Biochemist: The target is an acyl-CoA thioesterase from Alphaproteobacteria: MSTTKQQAFLVPDPFILPIAVRAADIDDFGHVNNVVYLGWVARAAWAHSKALGFDFEAYRALDCGFVVTRHEIDYRAACPPDTTALIATWITHNDGRVRLRRRFQICLESTRETLAYAMTEFATIKISTGRACRMPASFKTGYPANPDLESAFTDLR

The starting minibinder is: SERIPTSEELMEAWGLYVEYSEQIEAVGDKDPELRKELEELAEKVWEAIVRYLKKNGFYENLVRQ

Backbone model:
């Protein structure tokens, strides 16, 4: 048992996706290409949605899903080869209507050094039409947000 | 004149489209002229949303998030 992983993260209670760094991720300078971090962020968001009970079949049954409207990434340190990255995510805003926001922190598993912070903003879309829609009631409660966490991320500036 | 959109302005347009959609449903067949006006407004808002999103291929990432 170790509390070090939780203490390494900026705020408590993340959803965490471990990702093994692949050789294909490494650029000519011997570190993970910055573009790869965005893919990790997207995979963590999807994994968290599934853990909350929202896989694609659930979205199809509700006829509602999310699309990304904005990403922000702040790169803090290079990620070396032959390591595992921990992609932590929190939901920090859910307006109960059309918008969801996630914050992310990417760390090395071995050292707990922060590699990047990120933010992704999502909007709700009706799958059958491809048009904006109001999120269903199950999204309002099923994607619980803790807005008190936002200041920890915005105060990093 | 047309302003340069921000992420917040995109989300405001998203919400506005939804509000028009709900007003259209609430009117139903009770007032066909109002319904038609609301449908035209909703389509103009949606066209603006789509113009901003096409540049980035955003539309093809639907349902995978």
């Amino acid at each position: 048992m170790s509390t070090t992983k939780q203490q390494a993260f900026l705020v408590p209670d993340p959803f965490i996706l471990p990702i093994a760094v692949r050789a294909a991720d490494i650029d000519d300078f011997g570190h993970v290409n910055n573009v790869v971090y965005l893919g990790w962020v997207a995979r963590a968001a999807w994994a968290h949605s599934k853990a909350l009970g929202f896989d694609f079949e659930a979205y199809r049954a509700l006829d509602c899903g999310f699309v990304v409207t904005r990403h922000e990434i702040d790169y803090r340190a290079a990620c070396p080869p032959d390591t595992t990255a921990l992609i932590a995510t929190w939901i920090t805003h859910n307006d109960g209507r059309v918008r969801l926001r996630r914050r992310f922190q990417i760390c090395l598993e071995s050292t707990r050094e922060t590699l990047a912070y990120a933010m992704t903003e999502f909007a709700t879309i009706k799958i059958s039409t491809g048009r904006a829609c109001r999120m269903p009631a199950s999204f309002k409660t099923g994607y619980p947000a803790n807005p008190d966490l936002e200041s920890a991320f915005t105060d990093l500036r | 004149s047309e302003r340069i959109p921000t992420s917040e302005e995109l989300m405001e347009a998203w919400g506005l489209y939804v509000e028009y959609s709900e007003q259209i449903e609430a009117v139903g067949d009770k007032d066909p002229e109002l319904r038609k006006e609301l449908e035209e407004l909703a389509e103009k808002v949606w066209e603006a949303i789509v113009r901003y999103l096409k540049k980035n291929g955003f539309y093809e990432n639907l349902v995978r998030q």

Structural biologist: Every structure, gain and loss here is a computational estimate, not a measurement.

Biochemist: Would you expect the binder change N61Q to destabilise the complex?

Structural biologist: No, the complex is likely stabilised. N61, in helix 3, has no lasting target contact. The longer glutamine reaches target V67 and V68 and hydrogen-bonds to the V68 backbone, apparently outweighing binder L62's lost contact with V67. This becomes the current lead.

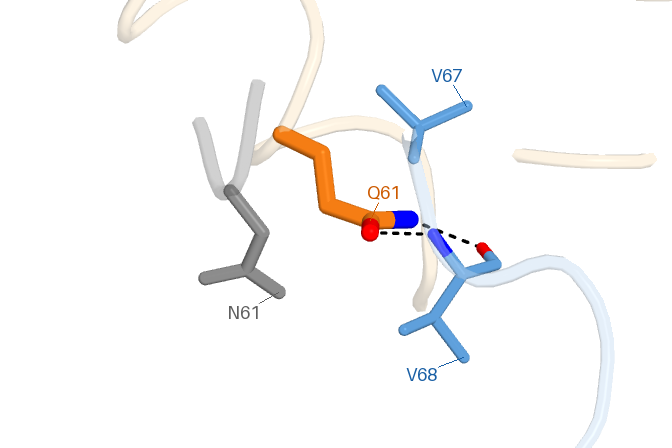
N61Q beside target V67 and V68, with the old side chain gray, the new one orange and target residues blue. Here and below, any dashes link polar atoms that lie close in one sampled model; the text goes by what most predictions agree on, which may be fewer bonds.

Biochemist: Does the Y17L design bind less well than the current lead?

Structural biologist: Yes, it is predicted to bind far less well. Y17, in helix 1, rests against target R131 and A132 and hydrogen-bonds to R131. Leucine, lacking the ring and hydroxyl, keeps only A132, while binder W46 loses its own contact there.

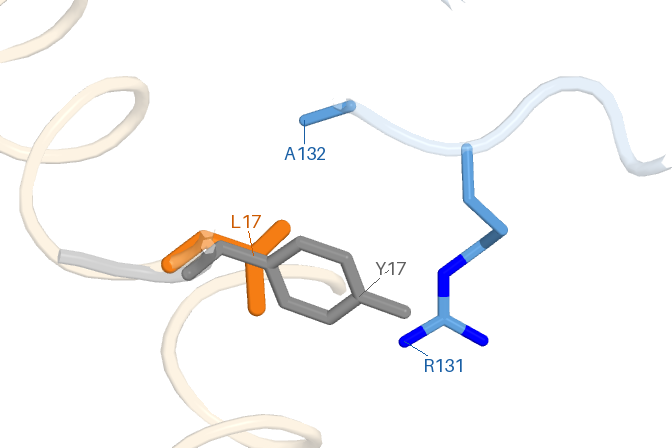
Y17L with target R131 and A132.

Biochemist: Would binding be better or worse after M11F with E43L?

Structural biologist: Better, by prediction. In helix 1, F11 keeps methionine's contacts with target R99 and A123, trading V98 for T69, E121 and F122. Binder Y52 also meets T69. In helix 2, L43 gives up a salt bridge to target R131. The broad ring may compensate, though neither change is tested alone. Both enter the current lead.

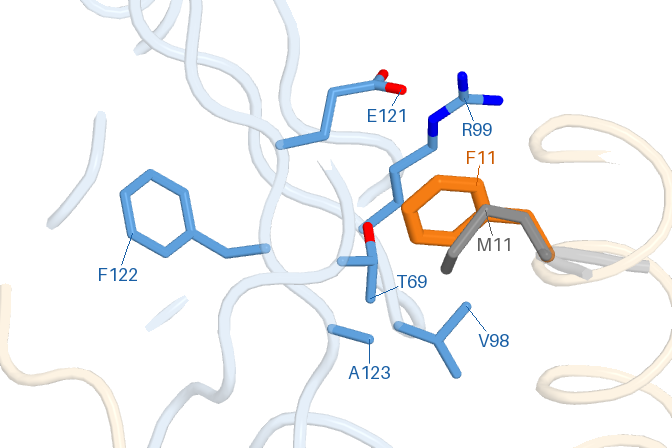
M11F with target T69, V98, R99, E121, F122 and A123.

Biochemist: Can F11G with L62Y out-bind the current lead?

Structural biologist: No, it is predicted to fall far short. The binder cannot be placed reliably, so its new contacts are unknown. Glycine removes the ring and may loosen helix 1, while tyrosine adds bulk where L62 meets target I125. Either could matter.

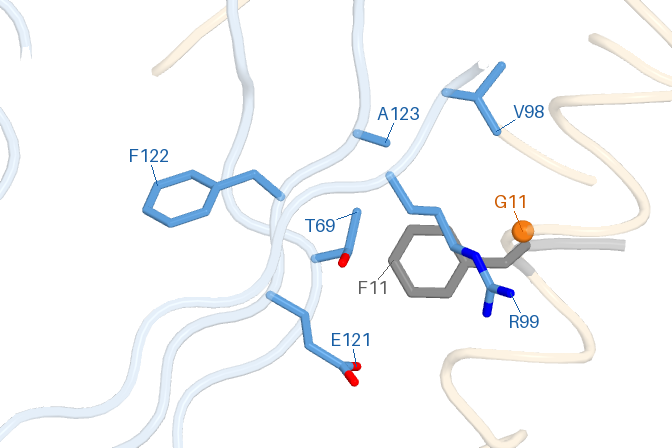
F11G with target T69, V98, R99, E121, F122 and A123.

Biochemist: Would you expect F58V to destabilise the complex?

Structural biologist: Yes, likely by a lot. F58, in helix 3, lies along the target strand from V68 to H71. Valine only grazes V68 and T69, and seems too small to cover that surface. Binder Y52 also stops resting against T69.

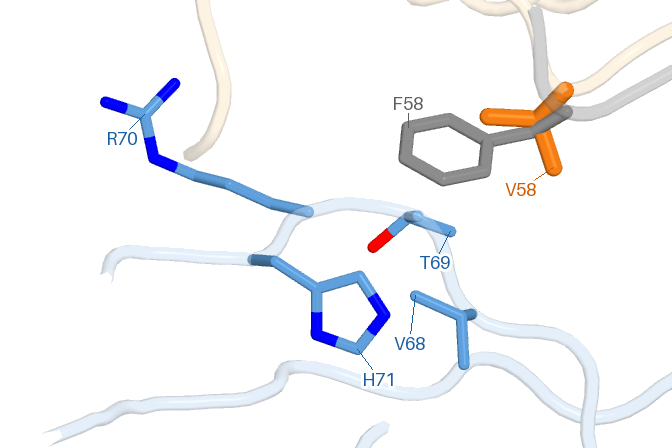
F58V with target V68, T69, R70 and H71.

Biochemist: Does the L62V design bind less well than the current lead?

Structural biologist: Yes, its modelled binding is much weaker. This helix 3 position switches from target I125 to V67. Valine is shorter and less comfortable in a helix, which may contribute, but the contacts hardly explain so large a drop.

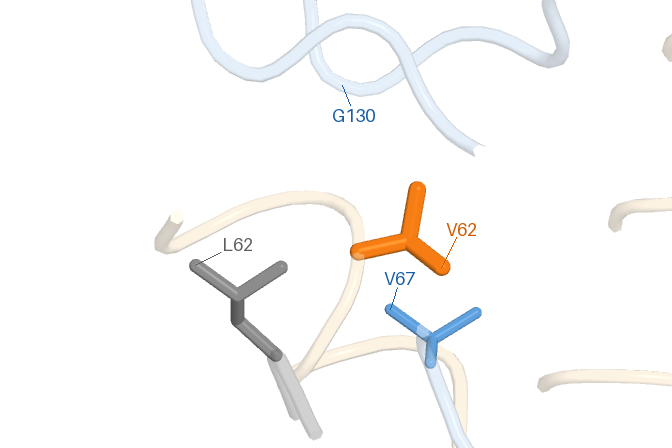
L62V with target V67 and G130, the old binder overlaid on the new pose.

Biochemist: Would binding be better or worse after F11Y with W14F?

Structural biologist: Much worse, the predictions say. Y11 keeps the ring's contacts and adds a hydrogen bond to target T69. Nearby in helix 1, F14 lacks tryptophan's ring NH, losing the hydrogen bond to the target T124 backbone and contact with V67 and I125. That looks costly, though Y11 may share the blame.

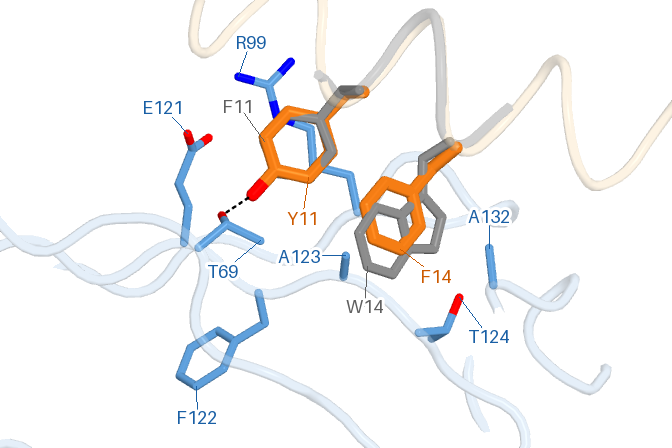
F11Y and W14F with target T69, R99, E121 to T124 and A132.

Biochemist: Can F11Y with V18K out-bind the current lead?

Structural biologist: No, its computed binding falls far short, and no dependable arrangement emerges. V18, in helix 1, nestles against target A132, C133 and R134. Lysine might be repelled by that arginine, but tyrosine at 11 is again a possible cause.

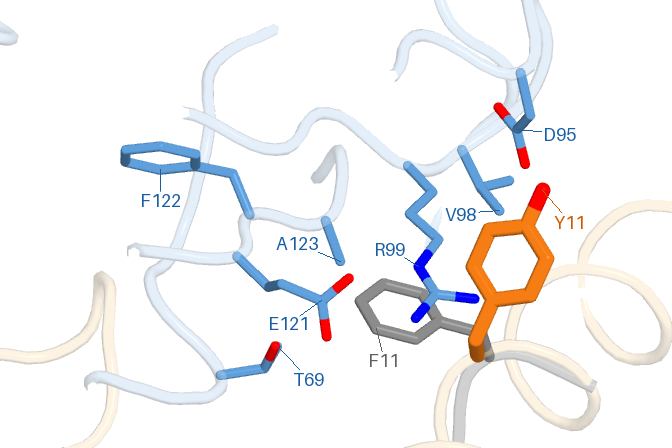
F11Y overlaid on the earlier design's pose, with target T69, D95, V98, R99 and E121 to A123.

Biochemist: Would you expect S7N with V63A to destabilise the complex?

Structural biologist: Yes, it is likely much less stable. In helix 1, S7 skims target R70 and E121, while asparagine settles against R70. Position 63, in helix 3, makes no lasting target contact either way. Binder Y52 loses its packing against target T69, but the size of the drop is unexplained.

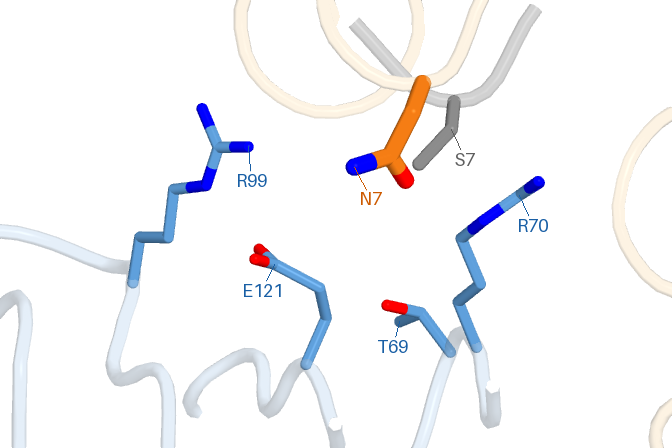
S7N with target T69, R70, R99 and E121.

Biochemist: Does the F58Q design bind less well than the current lead?

Structural biologist: Yes, weaker binding is expected. Glutamine only brushes target V68 and T69 and loses R70 and H71, while binder Y52 loses its packing and backbone hydrogen bond at T69. As with valine, the flat ring seems to be missed.

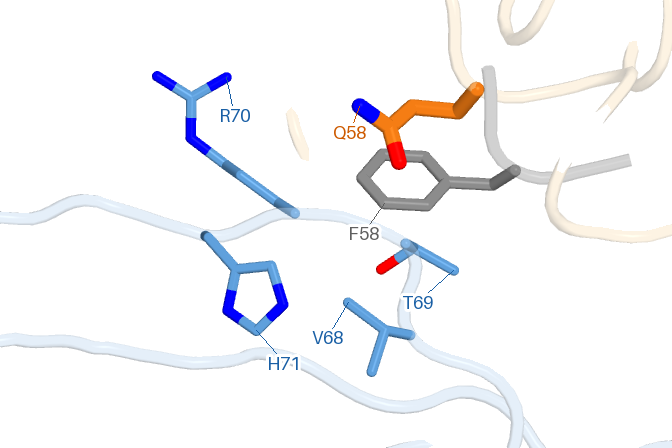
F58Q with target V68, T69, R70 and H71.

Biochemist: Would binding be better or worse after E22D with Q65S?

Structural biologist: Far worse, as modelled. In helix 1, the shorter D22 keeps the salt bridge to target R134. At the binder's tip, Q65 has no steady partner, and serine lightly meets target I125 and I127. Binder Y52 lets go of target T69, but other contacts form, so the cause is unclear.

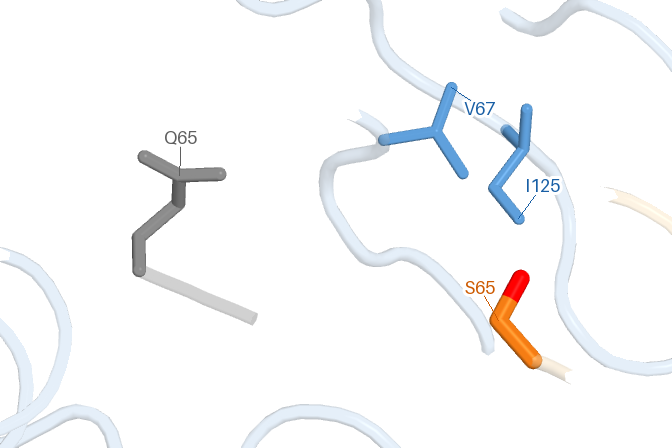
Q65S with target V67 and I125, the old binder overlaid on the new pose.

Biochemist: Can the F11I design out-bind the current lead?

Structural biologist: No, it is predicted to fall far short. Of the ring's target contacts, isoleucine retains only R99. The binder shifts, and its E8 loses a salt bridge to that arginine. Being hydrophobic seems insufficient here without the shape to span the strands.

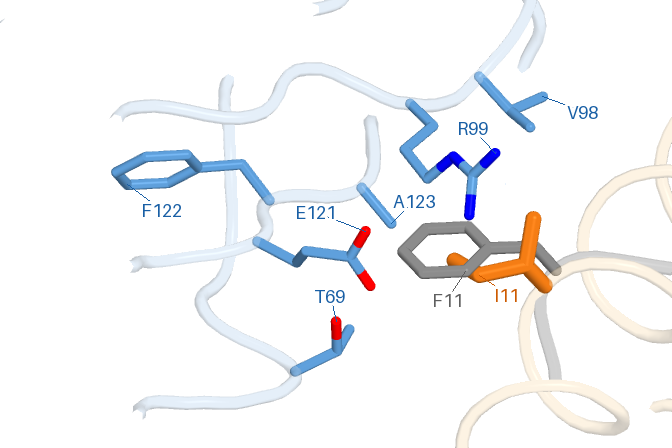
F11I with target T69, V98, R99, E121, F122 and A123.

Biochemist: Would you expect F58I with R64M to destabilise the complex?

Structural biologist: Yes, it is likely destabilised. I58 keeps only target T69. In the binder's tail, M64 reaches target F56, Y59, I125 and I127, where arginine has no lasting contact. That hydrophobic patch apparently cannot make up for the missing ring.

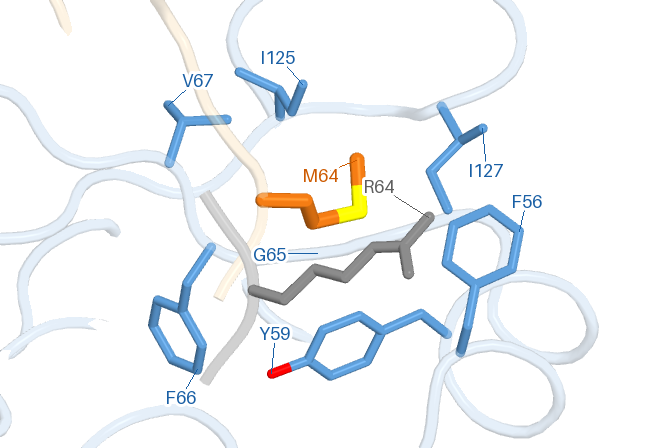
R64M with target F56, Y59, G65 to V67, I125 and I127.

Biochemist: Does W46L with Q65F bind less well than the current lead?

Structural biologist: Yes, it is predicted to bind less well, and in a different orientation. W46, in helix 2, leans on target R131 and A132. Leucine instead meets target V35, L38 and G39, while the previously free position 65 meets target Y75 to A78. Either change could drive the move.

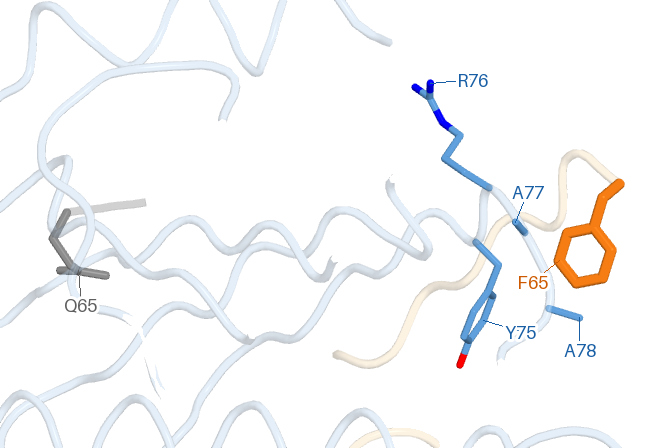
Q65F with target Y75 to A78, the old binder overlaid on the new pose.

Biochemist: Would binding be better or worse after E19D with Q61N?

Structural biologist: Worse, by prediction. D19, in helix 1, preserves the salt bridge to target R97. Q61 only grazes target V67 in the current lead, and asparagine loses even that. This fits the earlier preference for glutamine, though the shorter acid may contribute.

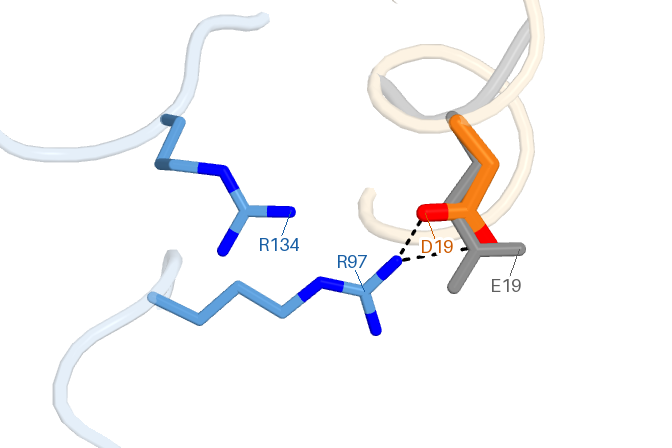
E19D with target R97 and R134.

Biochemist: Can L10V with L43E out-bind the current lead?

Structural biologist: Yes, it is expected to. In helix 1, V10 gives up leucine's contact with target T69. E43 restores the salt bridge to target R131, and binder W46 gains target G130. The charge pairing is a plausible reason, but the changes are not separated. Both are kept.

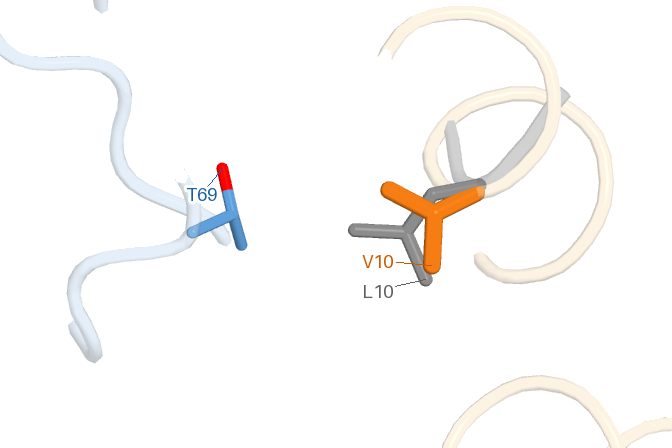
L10V with target T69.

Biochemist: Which design ranks best overall?

Structural biologist: That one, which differs from the start by L10V, M11F and N61Q and is predicted to bind far better: SERIPTSEEVFEAWGLYVEYSEQIEAVGDKDPELRKELEELAEKVWEAIVRYLKKNGFYEQLVRQ

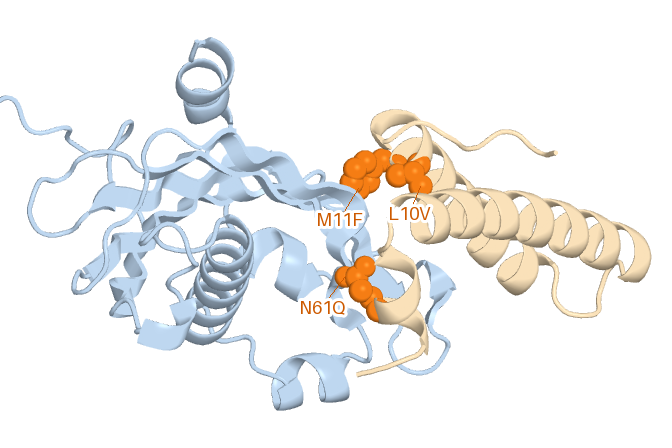
The whole final complex, target pale blue and binder pale orange, with side chains that differ from the start as orange spheres.

Biochemist: What does this target want from a binder?

Structural biologist: The predictions favor aromatic rings across its strands: binder F11 against target T69, R99 and E121 to A123, binder F58 along target V68 to H71, and binder Y17 and W46 around target R131. Binder W14, Y52 and Q61 supply hydrogen bonds to the target backbone at T124, T69 and V68 respectively, while binder V18 and L62 add hydrophobic contact. The binder's acidic E8, E19, E22 and E43 pair with target R99, R97, R134 and R131, in that order.

The predictions argue against removing the rings at binder positions 11, 17 and 58, or shortening L62 to valine. Replacing either tryptophan or putting lysine at 18 also looks unfavorable, though that evidence comes only from paired changes.